Researcher: The target is a DUF1798 family protein from Staphylococcus massiliensis, possibly just one domain of it: MDRHVLKELQVILDEIFQRFTSSKEGHAYDFYKEVVPYTKEVDAKLDLLIEEKQNIVELPYMNPMKFDNFIEHFKELTVECHFDKSRKLFIEKHKAVTYDLNYIQQHLGDIDV

The starting nanobody, numbered sequentially along its chain, is: QVQLVESGGGLVQAGGSLRLSCAASGSISRLRFMGWYRQAPGKERELVAAILIRSGSTYYADSVKGRFTISRDNAKNTVYLQMNSLKPEDTAVYYCAALGSRNSDLYWGQGTQVTVSS

Co-folded model of the target and the binder:
């Protein structure tokens, strides 16, 4: 697997949190001009990770259902971070998605380190 | 492809109510998001309300919070916009929109006119 995709997705989770913070501070994101293009960019990177699903679901803590949920929650965050919604619910989902991404990166190894 | 068909628009007096419907058909298995935009003459389309298909989480523009409610009938792949306490500034063409899960394709309905008389 391309380890750069995992690192890019980790940076994207940080960007998602920054966008959420801006939303809570009153910044309005245009859904058509800003949110949709952002989701397309992230979806393209998630598709690269999805190509590795067969390897990822073989990890001790993974299975097909957990992987599919991780992907769908990640995709939900790309939209949700642009709206003023409950901080608690957003943070819980963001932590869960971050945990799963870190687990995948740790267990698939860091070949370039 | 996804097709979106709006209905329920019309003329109403200020303070009145309308309920818009949007039925989705076609390749609808992986919609991520459905919602409503509106466009008043000479203005850009603005998001009014939206619902995440999987979680059911809803979102509203500040200008409609407390007055509009979006809901969904999963069995019919239909979303509704209940519009209460309507104001003349709510006058616009209302468009249903949907976001696909796989390609983030954005789908639009043809729109339904809502006119609120003062």

Modeller: Every structure and outcome here is a computed prediction, untested by experiment.

Researcher: Give me a call on R32L in the binder's CDR1: keep, cut, or indifferent?

Modeller: Indifferent; predicted binding is flat, so the start remains the running best. Arginine forms a salt bridge with target D43 but also lies against the like-charged K75. Leucine gives up both and rests on target E76, while binder S104 loses its hydrogen bond to target T39. The gains and losses may cancel.

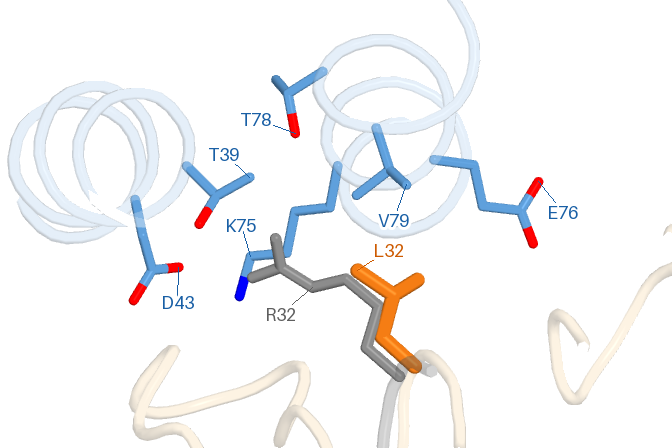
R32L near target D43, K75 and E76, with the old side chain gray, the new one orange and target residues blue. Each close-up shows one of several predicted models, with close polar atoms joined by dashes; the text goes by what most predictions agree on, which may be fewer bonds.

Researcher: If S101T and S104D went into CDR3, would the complex be more or less stable?

Modeller: Less stable, by prediction, and the pose becomes uncertain. Binder S101 hydrogen-bonds through its backbone to target K75, and S104 hydrogen-bonds to target T39 and D43. An aspartate could repel D43, though the threonine may also contribute.

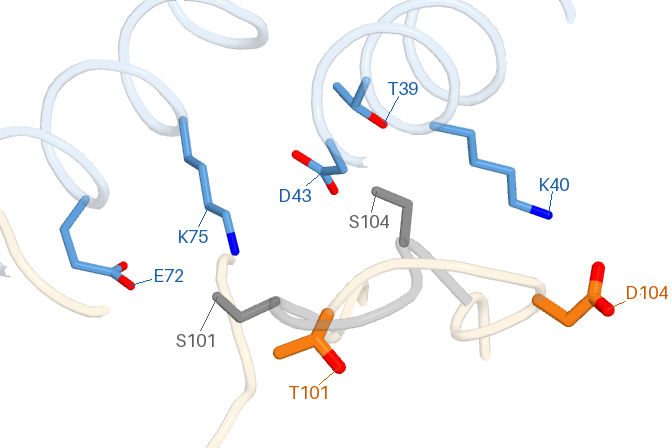
S101T and S104D laid onto the earlier pose, with target T39, D43 and K75.

Researcher: Assume Y59H in CDR2 and S104N were introduced. Is binding predicted to drop?

Modeller: Yes, it's predicted to drop, with no dependable placement of the binder. Its Y59 lies against target F83 and K85, where histidine would offer a smaller, more polar ring. Asparagine may be too long for the serine's bonds to target T39 and D43. Either could be responsible.

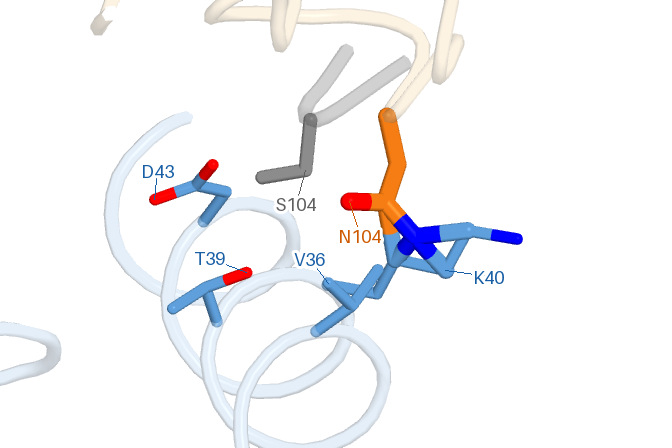
S104N with target T39, K40 and D43.

Researcher: Could L52R in CDR2 weaken the interaction?

Modeller: Yes, it likely weakens it, and the model cannot settle on a pose. The leucine sits against target V79 and E80. Arginine might seem suited to the glutamate, but I infer that a compact hydrophobic side chain beside the valine matters more.

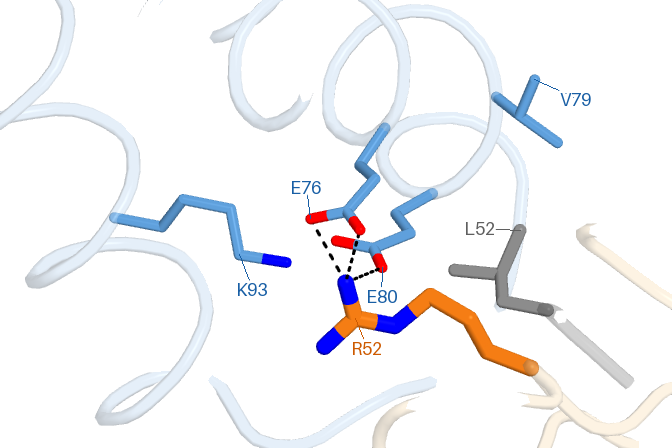
L52R with target E76, V79 and E80.

Researcher: What's your call on R32Q?

Modeller: Cut; predicted binding worsens and the arrangement is unclear. Glutamine gives up the salt bridge to target D43, as leucine does, but perhaps offers too little hydrophobic packing in return.

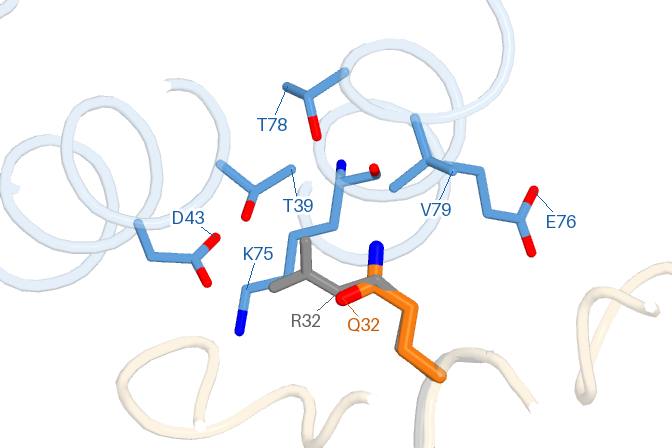
R32Q with target D43, K75 and E76.

Researcher: With Y59F and S104G, would the complex be more or less stable?

Modeller: Less stable in the model, with no reliable pose. Phenylalanine retains the ring that meets target F83 and K85, dropping only the hydroxyl. Glycine removes the side chain that bonds to target T39 and D43. I suspect the glycine, but the pair doesn't separate them.

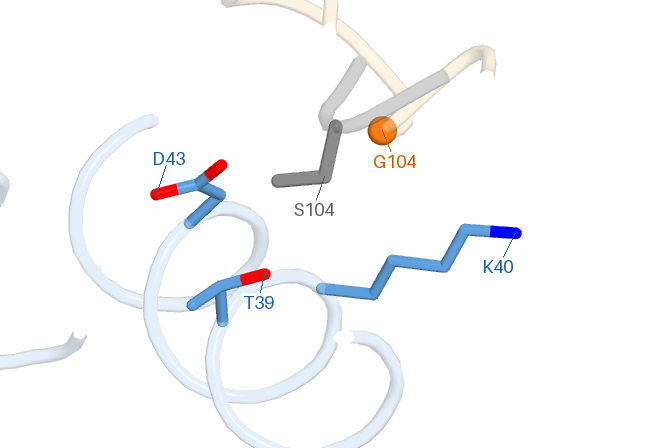
S104G with target T39, K40 and D43.

Researcher: Assume R54Q were introduced in CDR2. Is binding predicted to drop?

Modeller: No, it's predicted to stay level, and the running best is unchanged. Arginine leans on target E72 without a salt bridge, and glutamine leans on target E76 instead. The positive charge seems dispensable in this design.

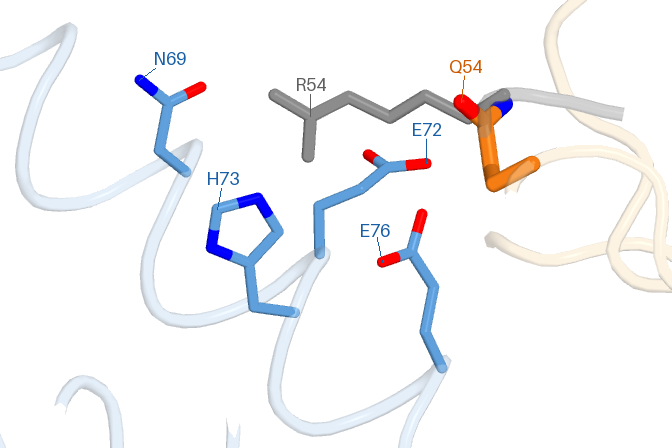
R54Q with target E72 and E76.

Researcher: Could S101A and D105S in CDR3 weaken the interaction?

Modeller: Yes, they likely weaken it, leaving the pose in doubt. Alanine could in principle retain the backbone bond to target K75, and binder D105 only grazes target K40. Those contacts don't readily explain the loss.

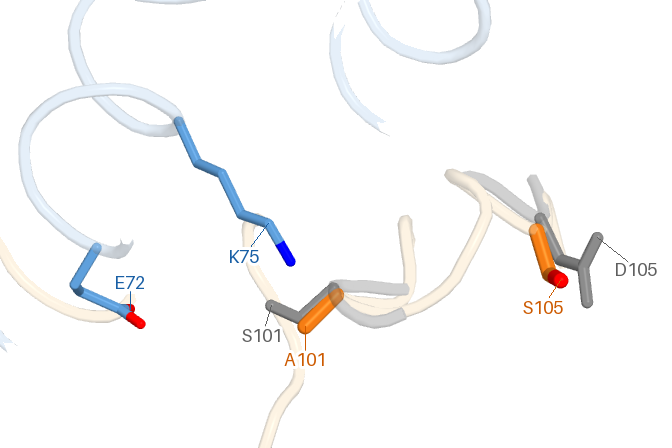
S101A and D105S, with target E72 and K75.

Researcher: R32L together with Y59F: keep, cut, or indifferent?

Modeller: Keep; predicted binding improves, making this the running best. Binder L32 lies along target K75 and E76, without arginine's charge conflict or salt bridge. Binder F59 holds target F83 and K85 and adds E80.

Elsewhere, binder Y37 reaches target Y32, binder L52 reaches target E76, and binder S101 hydrogen-bonds to target E72, although S104 loses touch with target T39. Since R32L alone is level, the gain presumably needs the less polar ring at 59, by itself or in combination.

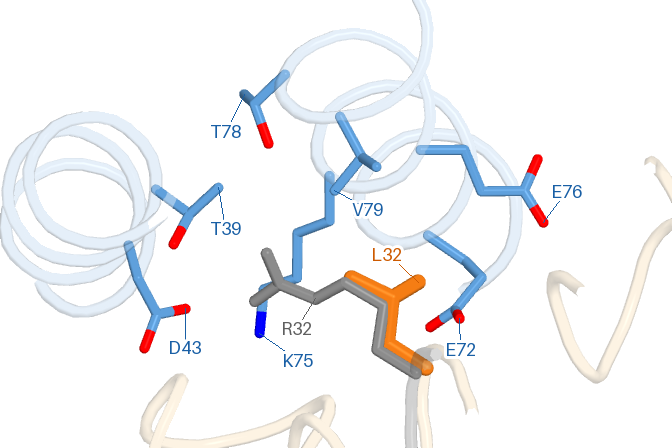
R32L with target D43, K75 and E76.

Researcher: If R30K in CDR1 and L52P went in next, would the complex be more or less stable?

Modeller: Much less stable, by prediction, with no trustworthy pose. Binder R30 now only brushes target E72, and lysine preserves its charge. Binder L52 rests on target E76 and E80, so proline could both remove packing and distort CDR2. That is the likelier cause, though it isn't isolated.

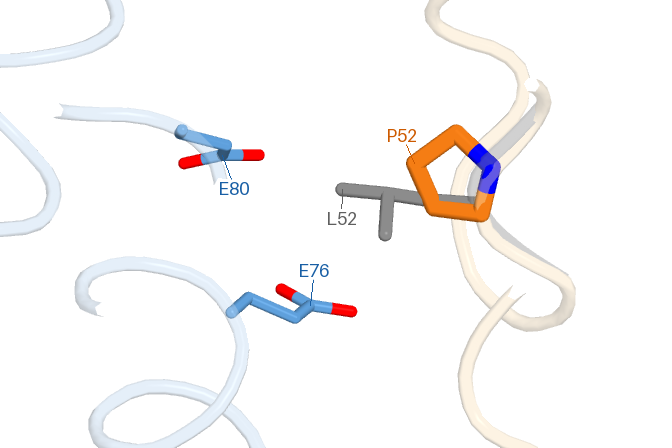
L52P laid onto the earlier pose, with target E76 and E80.

Researcher: Assume S101R were introduced. Is binding predicted to drop?

Modeller: Yes, it's predicted to drop, and the binder's placement is unresolved. The serine hydrogen-bonds to target E72 and, through its backbone, to K75. Arginine could crowd that spot and repel the lysine. With threonine and alanine also appearing in weaker pairs, serine's small size and hydroxyl may both count.

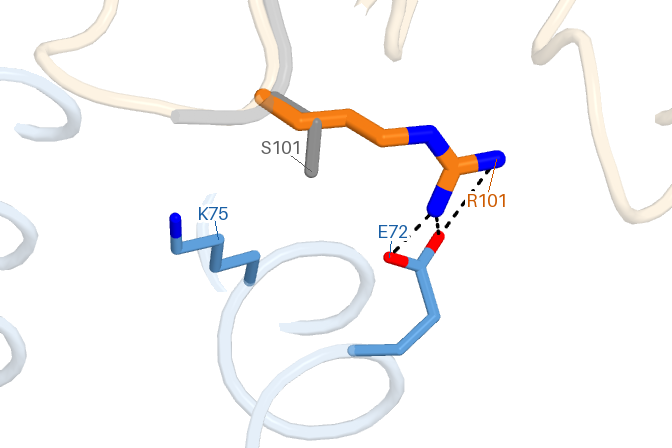
S101R with target E72 and K75.

Researcher: Could S55T and F59Y in CDR2 weaken the interaction?

Modeller: Yes, they likely weaken it, and no clear pose emerges. Binder S55 only skims target E76 and E80, and threonine adds a methyl there. Tyrosine restores a hydroxyl to the ring lying against target E80, F83 and K85. The loss fits a preference for phenylalanine, without excluding an effect of threonine.

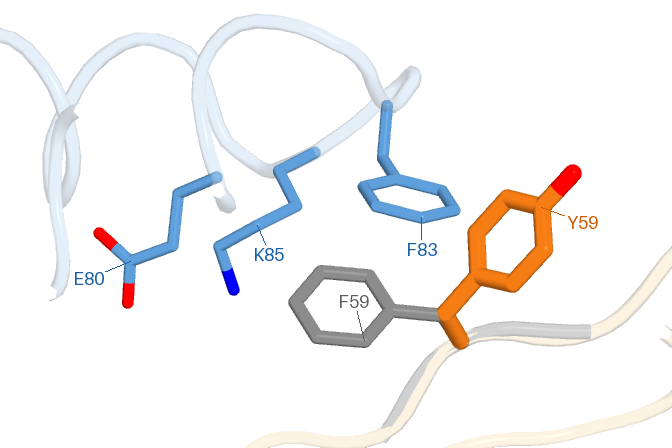
F59Y laid onto the earlier pose, with target E80, F83 and K85.

Researcher: Give me a call on F33L in CDR1.

Modeller: Keep; predicted binding improves greatly, and this becomes the running best. Both side chains contact target F31, and binder S104 gains a hydrogen bond to the backbone of target T39. The smaller, more flexible leucine may let the surfaces settle together, but the contacts alone don't explain so large a gain.

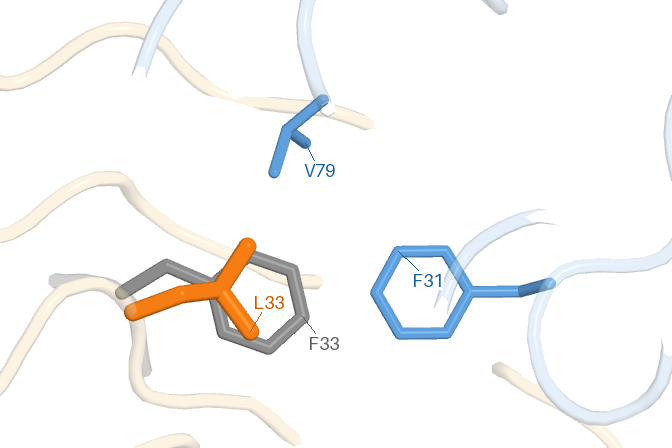
F33L with target F31 and V79.

Researcher: If L31F in CDR1 and G100D in CDR3 went in, would the complex be more or less stable?

Modeller: More stable, the model predicts, so both carry forward into the running best. Neither position touches the target consistently, before or after. However, binder L99 now meets target V36, the backbone bond of binder N103 moves from target D43 to K40, and binder S104 bonds to the side chain of target T39 instead of its backbone. Binder Y37 loses target Y32. I infer an indirect effect on loop shape, which I can't assign to either change.

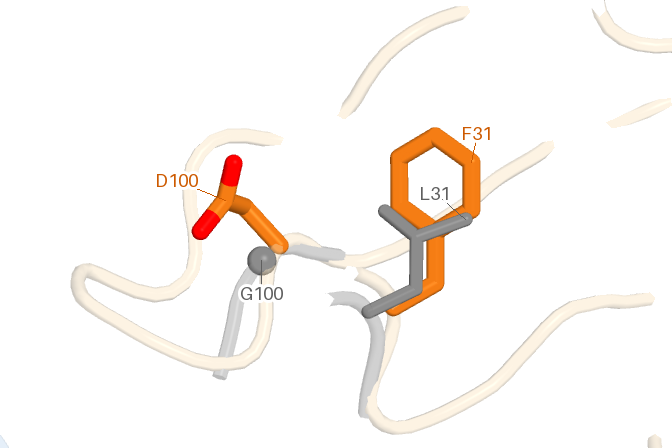
L31F and G100D, with no target residue close enough to be drawn.

Researcher: Assume L52Y and R54H were introduced. Is binding predicted to drop?

Modeller: Yes, it's predicted to drop sharply, and the pose is unreliable. Binder L52 fits against target E76, V79 and E80, where tyrosine may be too bulky. Binder R54 now hydrogen-bonds to target N69 and rests on E72, a reach histidine may lack. Both could contribute.

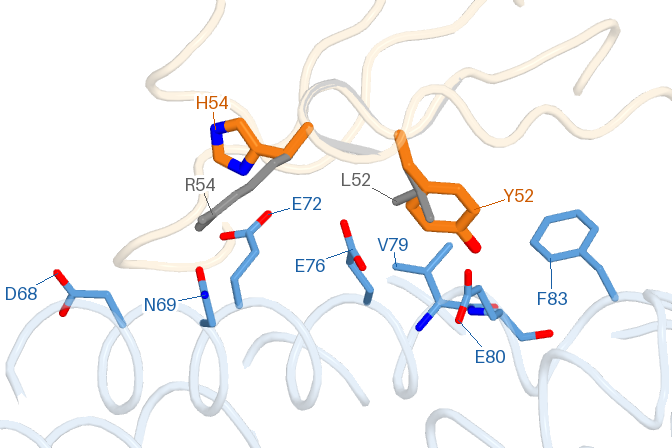
L52Y and R54H laid onto the earlier pose, with target N69, E72, E76, V79 and E80.

Researcher: Could N103Y and S104N in CDR3 weaken the interaction?

Modeller: Yes, they likely weaken it. Binder Y103 makes no lasting contact, giving up the backbone bond to target K40. Binder N104 bonds to K40 and lies against K40 and D43, but lacks serine's hydrogen bonds to T39 and D43. Binder L99 also leaves target V36, and binder D105 loses a salt bridge it has by now formed with target K40. The new bonds apparently don't repay those losses.

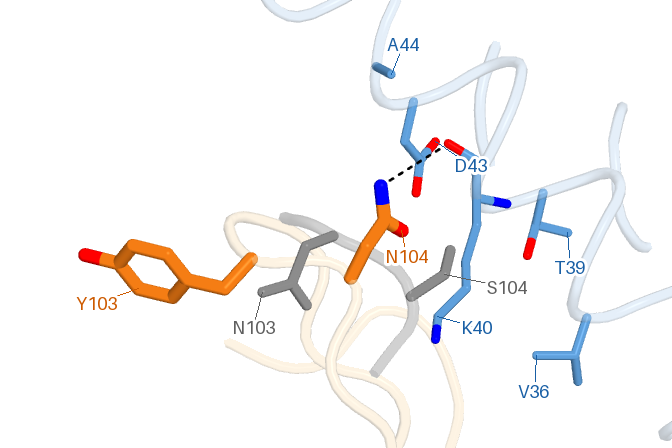
N103Y and S104N with target V36, T39, K40 and D43.

Researcher: And binder L32Y with S57Q in CDR2: keep, cut, or indifferent?

Modeller: Cut; predicted binding worsens greatly, with no convincing pose. Binder L32 nestles against target K75 and E76, while binder S57 makes only glancing contact with target E80 and K85. Both replacements are larger, so crowding is plausible at either site.

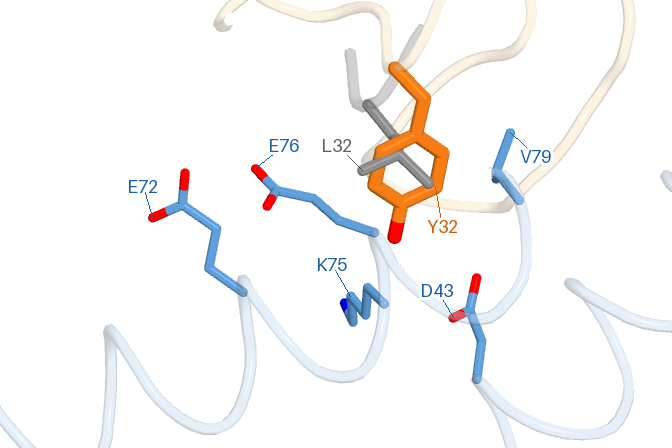
Binder L32Y with target D43, K75 and E76.

Researcher: Which design is best overall?

Modeller: The one carrying L31F, R32L, F33L, Y59F and G100D. It is predicted to bind far better than the start, and its modelled interface is confident: QVQLVESGGGLVQAGGSLRLSCAASGSISRFLLMGWYRQAPGKERELVAAILIRSGSTFYADSVKGRFTISRDNAKNTVYLQMNSLKPEDTAVYYCAALDSRNSDLYWGQGTQVTVSS

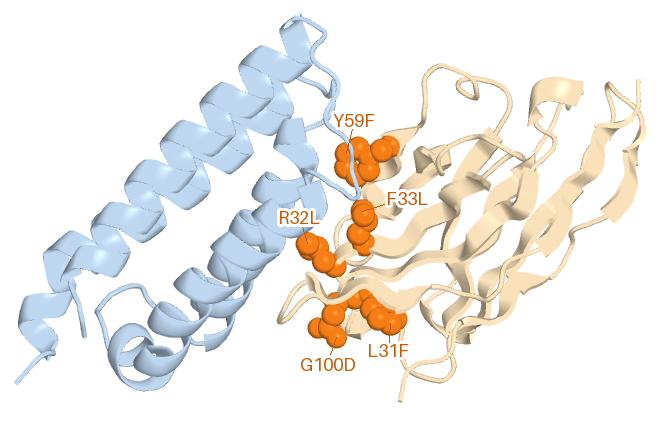
The final complex, with the target pale blue, the binder pale orange and side chains differing from the start as orange spheres.

Researcher: What does this target want from a binder?

Modeller: The predictions favor hydrophobic packing on its exposed loops. Binder L33, Y37 and L47 gather around target F31, binder L106 and W108 cover target Y32, and binder F59 meets target F83 and K85 along with helical V79 and E80. Leucine is clearly preferred to phenylalanine at 33, while phenylalanine seems preferable to tyrosine at 59.

Along the helices, they favor leucine at binder 32 and 52, even beside charged target K75, E76 and E80, probably because those side chains offer hydrocarbon stems to pack against. Small polar residues suit CDR3: binder S101 by target K75, and binder S104 by target T39 and D43. The binder's N103 and D105 hold target K40, its R54 bonds to target N69, and its E44 pairs with target K33. Binder F31 and D100 appear to help indirectly, as a pair.

The predictions argue against arginine at binder 52 or 101 and glutamine at 32. Proline or tyrosine at 52, tyrosine at 32 and replacements for S104 also look unfavorable, though that evidence comes only from paired changes.